# Antibody mutations against a luciferase-like domain-containing protein

The target is a luciferase-like domain-containing protein from Actinomycetes.

Target sequence: MFVFRGHWAHAHDVEQDHFMALAAMYVEAEPRYRQVAWLRDWQAFWLDATGAQGNGCSDLRADEYLLDDARVAEFRAFLRDYEAWCTAVGPALDLAVGIGPDKLVAFTRKVDAVLVGDTSHPAVNASTP

Starting antibody Fv, with heavy (HC) and light (LC) chains each numbered sequentially: VH: QVQLQESGPGLVKPSETLSLTCTVSGFSVSSYHWHWVRQAPGKGLEWLGVIKDNGTTYYNTPFTSRLTISVDTSKNQFSLKLSSVTAADTAVYYCARQRVYIVDHWGQGTLVTVSS VL: EIVLTQSPDFQSVTPKEKVTITCRASQSIYGYLHWYQQKPDQSPKLLIKHAKVLLSGIPSRFSGSGSGTDFTLTINSLEAEDAATYYCQQPMGARLTFGQGTKLEIK

The two are predicted to dock like this:
């Protein structure tokens, strides 16, 4: 489950593992994001949580890292750039792990919709009272 | 507890088919990617192939004409068949699980000798 | 086709010494590089995932570094039980690619 500011969406553990592993590598590969300290802190969590069987984390802890609207805006830009990167490397990823760029993009768009509280997106829910 | 266990004949005659089965416990065979890797005596690890969670297979190039990997979901097993074996196919055979980008579990291995 | 080349192939080492093993990829694999330890008559054991992340239960004397094409496994103070063969491995391109292995022996 991806949760942020009282909105949430269902996320399978495998979807989150793919995101954490790939997003962590993209942070390392892209000089723009490699220099962003709070994103590096979140990346360290992603690398530690990826592949944790039986001790897996289903929560990306977005509320712990996206502490203000400036960070949210920067992370949304990161997600767009990450999608482009995934599309560029997609054939190699599809062959390696059986997840194509379409599923990676669908996950990031679900995350983005939660970040802005877009309840018109079919996967996004508000917290129940 | 996750466990992978290879089983099959330890001795196979030249020109015959080597057949091994990996029995999976603790997880559904339908949920991850399942590899066969072998190691000839005194040699390094050699990847043979994979069957993915969607049933798609990929084989290492030298083995594409001889290797078949398959899954039996009712028994929670996946299998290897290597046809037309020679002494060069003598090795310890491992089954292994891949989760996302990580091979995190290995069987204990089974020695297969190709001889007389 | 990605090739992983390890160095050295073999090293005889004294306990408590620092050991460095390198792995070079023929093209960028970003951080998709894993390190395995294999002791005689045992299956491989994952030590380090994603180039740098130590698995739970692995002694802190082990560390990994690198990204892109150049990767290093370091054992800062070798123990007798560290005598084993070490493999680097990458999963990109629908295959598992292993380095040729580095055998460490004590004395």
């Amino acid at each position: 489950m991806f949760v942020f500011r009282g909105h949430w969406a269902h996320a399978h553990d495998v979807e989150q593992d793919h995101f954490m592993a790939l997003a962590a590598m993209y942070v390392e590969a892209e000089p723009r994001y490699r220099q962003v300290a709070w994103l590096r802190d979140w990346q360290a969590f992603w690398l530690d949580a990826t592949g944790a069987q039986g001790n897996g984390c289903s929560d990306l802890r977005a509320d712990e890292y996206l502490l203000d609207d400036a960070r949210v805006a920067e992370f949304r830009a990161f997600l767009r750039d990450y999608e482009a990167w995934c599309t560029a490397v997609g054939p190699a990823l599809d062959l390696a792990v059986g997840i194509g760029p379409d599923k990676l993009v669908a996950f990031t768009r679900k995350v983005d919709a939660v970040l802005v509280g877009d309840t018109s997106h079919p996967a996004v829910n508000a917290s129940t009272p | 507890q996750v466990q992978l266990q290879e089983s099959g004949p330890g001795l196979v005659k030249p020109s015959e088919t080597l057949s091994l089965t990996c029995t999976v416990s603790g997880f559904s065979v339908s949920s991850y990617h399942w590899h066969w890797v072998r190691q000839a005596p005194g040699k390094g690890l050699e990847w043979l192939g994979v069957i993915k969670d969607n049933g798609t297979t990929y084989y290492n190039t030298p083995f594409t004409s001889r290797l078949t990997i398959s899954v039996d979901t009712s028994k929670n097993q996946f299998s290897l068949k290597l046809s037309s074996v020679t002494a060069a196919d003598t090795a310890v055979y491992y089954c292994a699980r891949q989760r996302v980008y990580i091979v995190d579990h290995w069987g204990q291995g089974t020695l297969v000798t190709v001889s007389s | 086709e990605i090739v992983l080349t390890q160095s050295p192939d073999f090293q005889s080492v004294t306990p408590k010494e620092k050991v460095t093993i390198t792995c070079r990829a023929s093209q960028s694999i970003y951080g998709y590089l894993h390190w395995y330890q294999q002791k005689p008559d045992q299956s491989p054991k994952l030590l380090i995932k994603h180039a740098k992340v130590l698995l739970s239960g692995i002694p802190s004397r082990f560390s990994g570094s690198g990204s892109g094409t150049d990767f290093t496994l370091t054992i800062n103070s070798l123990e007798a039980e560290d005598a084993a063969t070490y493999y680097c491995q990458q999963p990109m391109g629908a295959r598992l690619t292993f380095g040729q292995g580095t055998k460490l022996e004590i004395k």

All structures and binding changes here are computed predictions, not experimental observations.

## The heavy-chain loops and LC CDR1

HC K52 hydrogen-bonds to the backbone of target D94 and L95 and rests against V97. Where does HC K52R land relative to the starting design?

Above it in predicted binding, so this candidate becomes the working design. Arginine keeps those contacts and adds a hydrogen bond to the target A96 backbone, probably because its broad guanidinium group reaches more carbonyls.

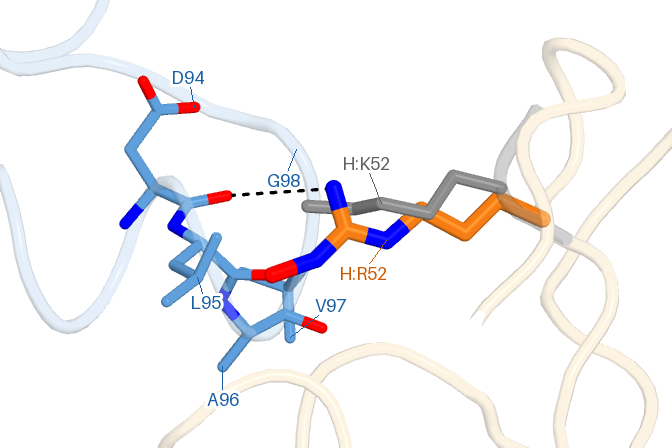
HC K52R beside target D94 to G98, with the old side chain gray, the new one orange and target residues blue. Only one of the repeated predictions is pictured each time, with dashes for its possible hydrogen bonds; the description keeps to bonds found in a majority of the models.

HC Y101 lies against target A21, L22 and V97. What does HC Y101H do to affinity?

It lowers predicted affinity and is dropped. No reliable pose emerges, but a smaller, more polar ring plausibly suits this hydrophobic patch less well.

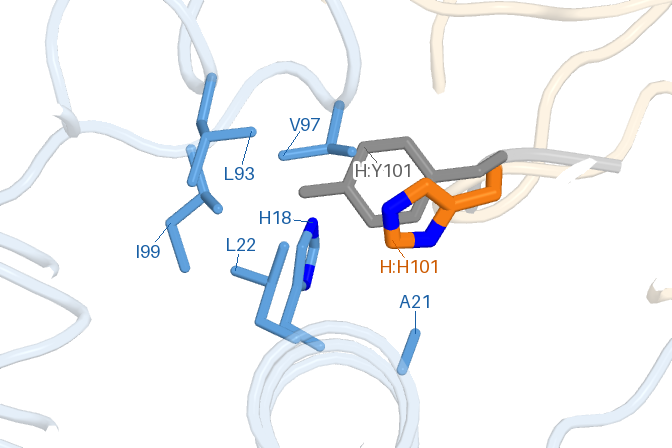
HC Y101H near target A21, L22 and V97.

HC H33 hydrogen-bonds to the target V97 backbone, while LC G31 grazes target M25. How does HC H33L/LC G31S affect the bound state?

It is predicted to stabilise it, and both mutations are kept. Leucine packs against target V97, and serine hydrogen-bonds to target E28. Among other shifts, HC R52 gains a salt bridge to target D94 but loses its A96 bond and V97 packing. Either mutation could explain the gain.

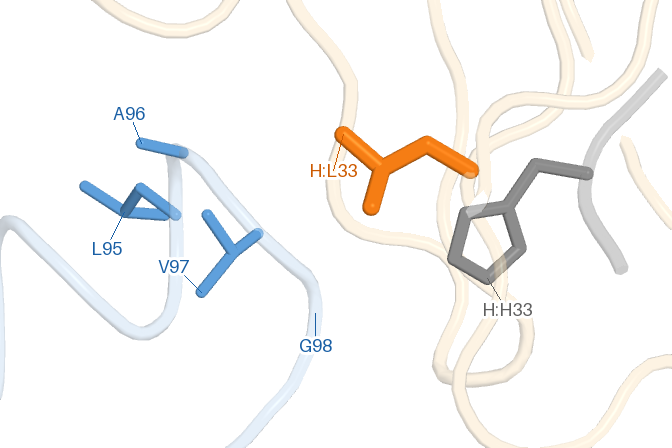
HC H33L beside target L95 to G98.

HC S31 only brushes target V14. Would HC S31E strengthen binding?

No, modelled binding stays about the same, and serine remains. Glutamate finds no lasting target contact, which suggests its charge has no partner here.

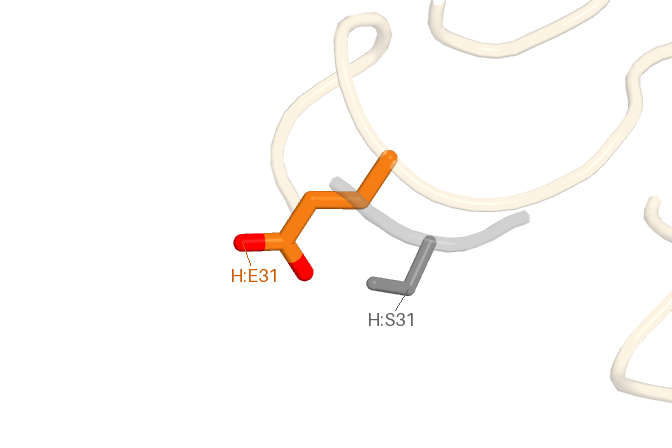
HC S31E, with the old binder overlaid on the new pose and no target residue close enough to draw.

## The CDR3 loops and their neighbours

HC V100 nestles against target D17, H18 and A21. Is HC V100H likely to gain or lose affinity?

It is predicted to lose a great deal, so valine stays. Without a dependable pose the reason is uncertain, but the ring may be too bulky so near the target helix.

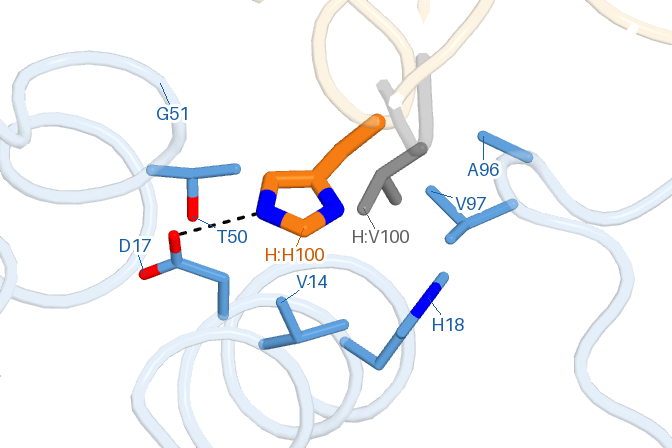
HC V100H near target V14, D17, H18 and V97.

Could HC V100Y, replacing the same valine against target D17, H18 and A21, give a tighter hold?

No, the expected hold is far looser, and the candidate is discarded. Again no trustworthy pose appears. The losses with both rings suggest a space that fits only a compact side chain.

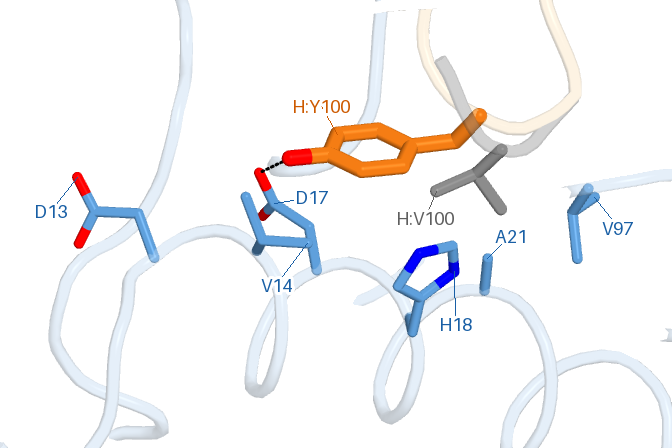
HC V100Y near target D17, H18 and A21.

LC A94 sits against target L95. Where does LC A94Y land relative to the working design?

On par in the prediction, so alanine stays. Tyrosine only skims target L95, and LC Y32 loses its packing against target L47. The added bulk apparently buries little useful surface.

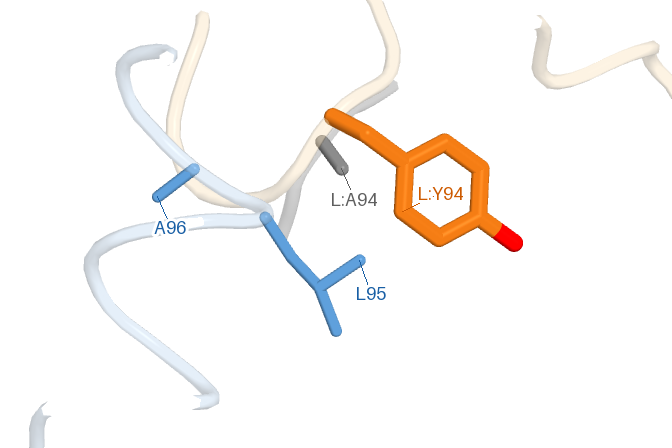
LC A94Y beside target L95 and A96.

HC I102 leans on target T50. What does HC I102L do to affinity?

It leaves computed affinity essentially unchanged and is not adopted. Leucine makes no persistent target contact, suggesting that the lost packing contributes little.

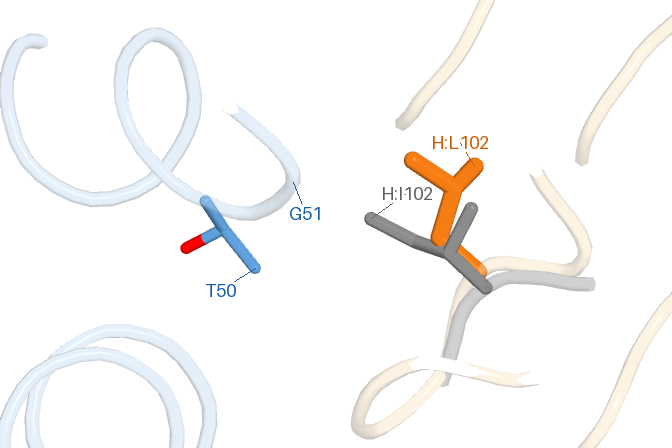
HC I102L beside target T50 and G51.

LC G93 has only glancing contact with target A96. How would you characterise the impact of LC G93S on the bound state?

Its modelled stability is about the same, so glycine remains. Serine also just grazes target A96, its hydroxyl apparently unused, while LC Y32 again slips off target L47.

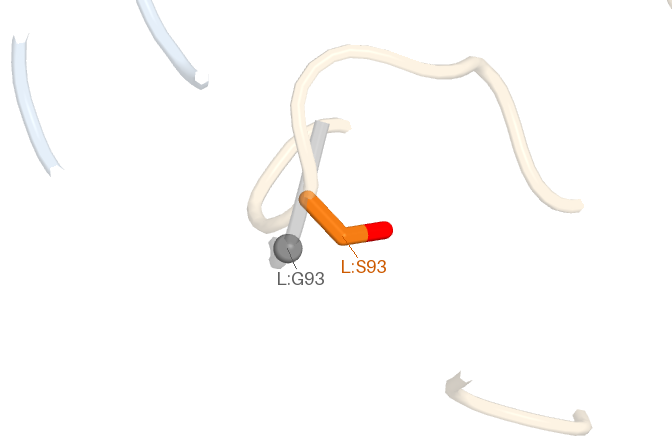
LC G93S, with no target residue near enough to show.

HC Q98 brushes target A96, and HC Y101 covers target L22, M25 and V97. LC Y32 hydrogen-bonds to the backbone of target A21 and M25 and contacts M25 and L47. Would HC Q98R/HC Y101F/LC Y32F strengthen binding?

Yes, predicted binding is stronger, and all three join the working design. HC R98 hydrogen-bonds to the target A96 backbone, HC F101 adds target A21 to its contacts, and HC V100 reaches target V97. LC F32 retains only packing on target M25. The new bond or the less polar rings may help, but their effects cannot be separated.

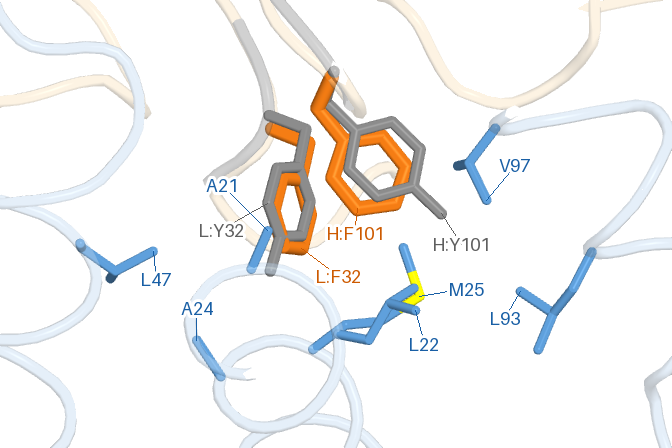
HC Y101F/LC Y32F among target A21, L22, M25, L47 and V97.

## The light-chain loops and heavy-chain contacts with the helices

HC L33 rests on target V97, LC Y30 lies over target E28 and A29, and LC S56 has no stable target contact. Is HC L33I/LC Y30T/LC S56E likely to gain or lose affinity?

A large loss is predicted, and none is kept. Isoleucine still meets target V97, but threonine scarcely reaches target E28 and glutamate merely skims target Q53. Losing the tyrosine's broad surface is a plausible cause, though no candidate isolates it.

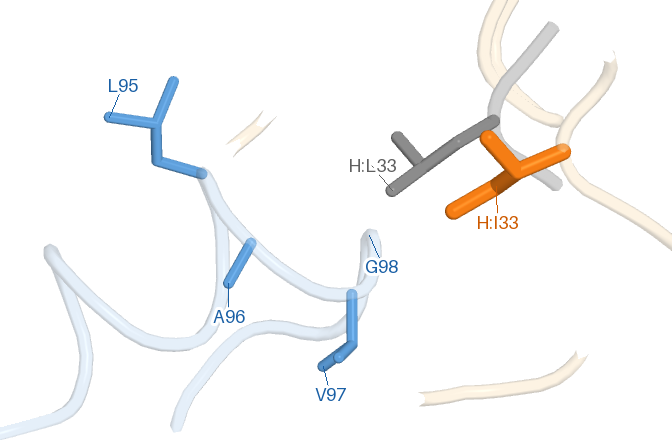
HC L33I beside target L95 to G98.

LC V53 presses against target D48. Could LC V53S tighten the hold?

Yes, the computed hold is tighter, and serine is carried forward. It touches target L47 and D48 only lightly, but LC H50 gains a hydrogen bond to the target L47 backbone and packing against T50. A smaller, polar residue may let this loop settle better beside the aspartate.

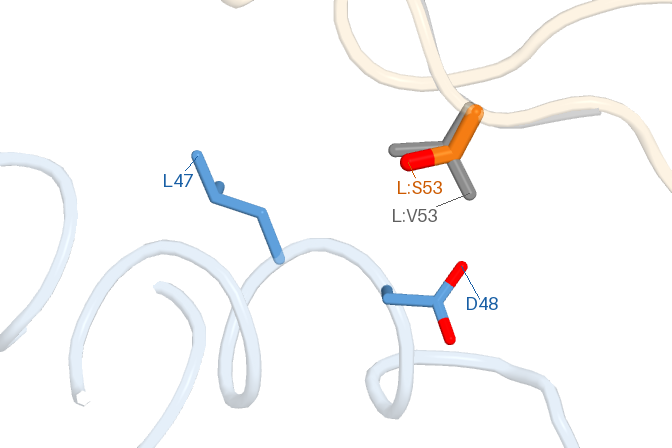
LC V53S beside target L47 and D48.

LC S31 hydrogen-bonds to target E28 through both backbone and side chain. Where does LC S31E land relative to the working design?

Below it in predicted binding, so serine stays. Glutamate puts a negative charge near target E28, probably trading hydrogen bonds for repulsion. New contacts elsewhere, including HC Y32 with target D17 and H18, do not compensate.

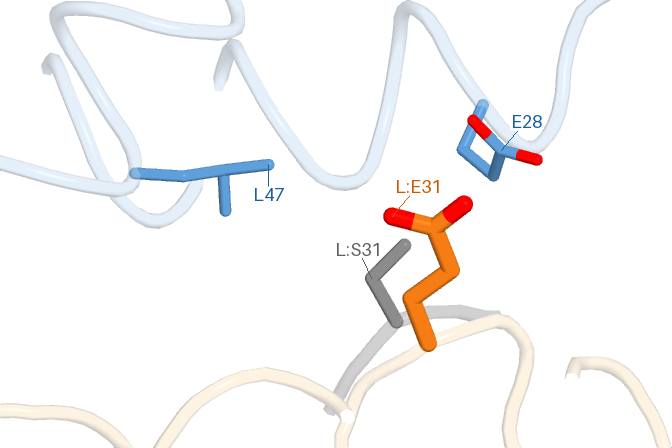
LC S31E near target E28 and L47.

HC L33 contacts target V97, while LC A94 now only grazes target L95 and A96. What does HC L33N/LC A94V do to affinity?

It lowers expected affinity, and both are dropped. Asparagine hydrogen-bonds to the target V97 backbone, valine stays marginal, and LC H50 loses its bond to target L47 and packing on T50. Nonpolar packing at HC position 33 may be worth more than a hydrogen bond, although the paired mutation leaves doubt.

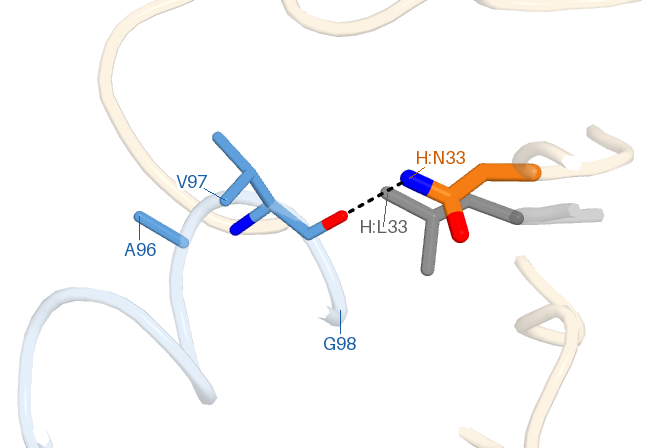
HC L33N beside target A96, V97 and G98.

HC R99 forms a salt bridge with target D17, LC L55 has no lasting target contact, and LC A94 skims target L95 and A96. How does HC R99S/LC L55M/LC A94V affect the bound state?

It is predicted to destabilise it, so the working design stands. Serine hardly reaches target D17, and the LC mutations add no contacts. The lost salt bridge is the likeliest cause, though it is not tested alone.

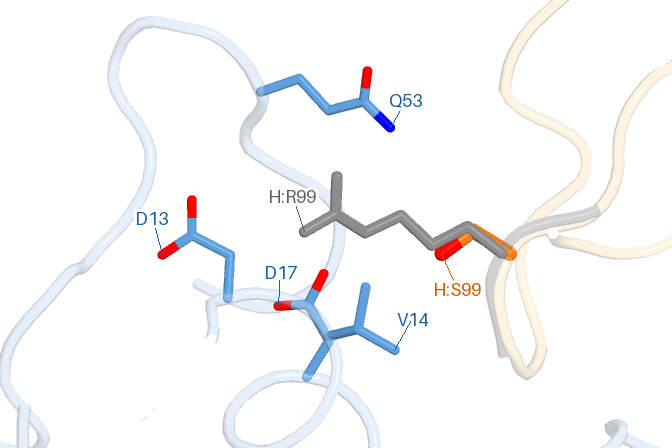
HC R99S near target D13, V14, D17 and Q53.

## The whole interface

The best design carries HC H33L/K52R/Q98R/Y101F and LC G31S/Y32F/V53S. Its predicted binding is far better than the starting design's, with moderate confidence in the modelled interface.

Final sequence: VH: QVQLQESGPGLVKPSETLSLTCTVSGFSVSSYLWHWVRQAPGKGLEWLGVIRDNGTTYYNTPFTSRLTISVDTSKNQFSLKLSSVTAADTAVYYCARRRVFIVDHWGQGTLVTVSS VL: EIVLTQSPDFQSVTPKEKVTITCRASQSIYSFLHWYQQKPDQSPKLLIKHAKSLLSGIPSRFSGSGSGTDFTLTINSLEAEDAATYYCQQPMGARLTFGQGTKLEIK

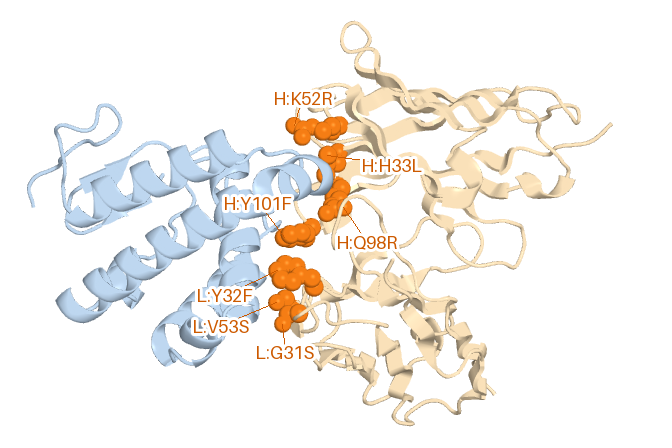
The final complex, with the target pale blue, the binder pale orange and mutated side chains as orange spheres.

The predictions favor a hydrophobic centre: compact valine at HC 100, nonpolar aromatic rings at HC 101 and LC 32 around target M25, and leucine at HC 33 against target V97.

Around it, they favor arginines at HC 52, 98 and 99, facing target D94, the A96 backbone and D17 respectively. Target E28 appears to suit tyrosine at LC 30 and serine at LC 31, while a small serine at LC 53 accompanies bonds from LC K49 and H50 to the target backbone. Among the gains, only HC K52R and LC V53S are isolated.

The predictions argue against bulky rings at HC 100, histidine at HC 101 and negative charge at LC 31 and, more tentatively, against shrinking LC Y30 or HC R99 or making HC L33 polar.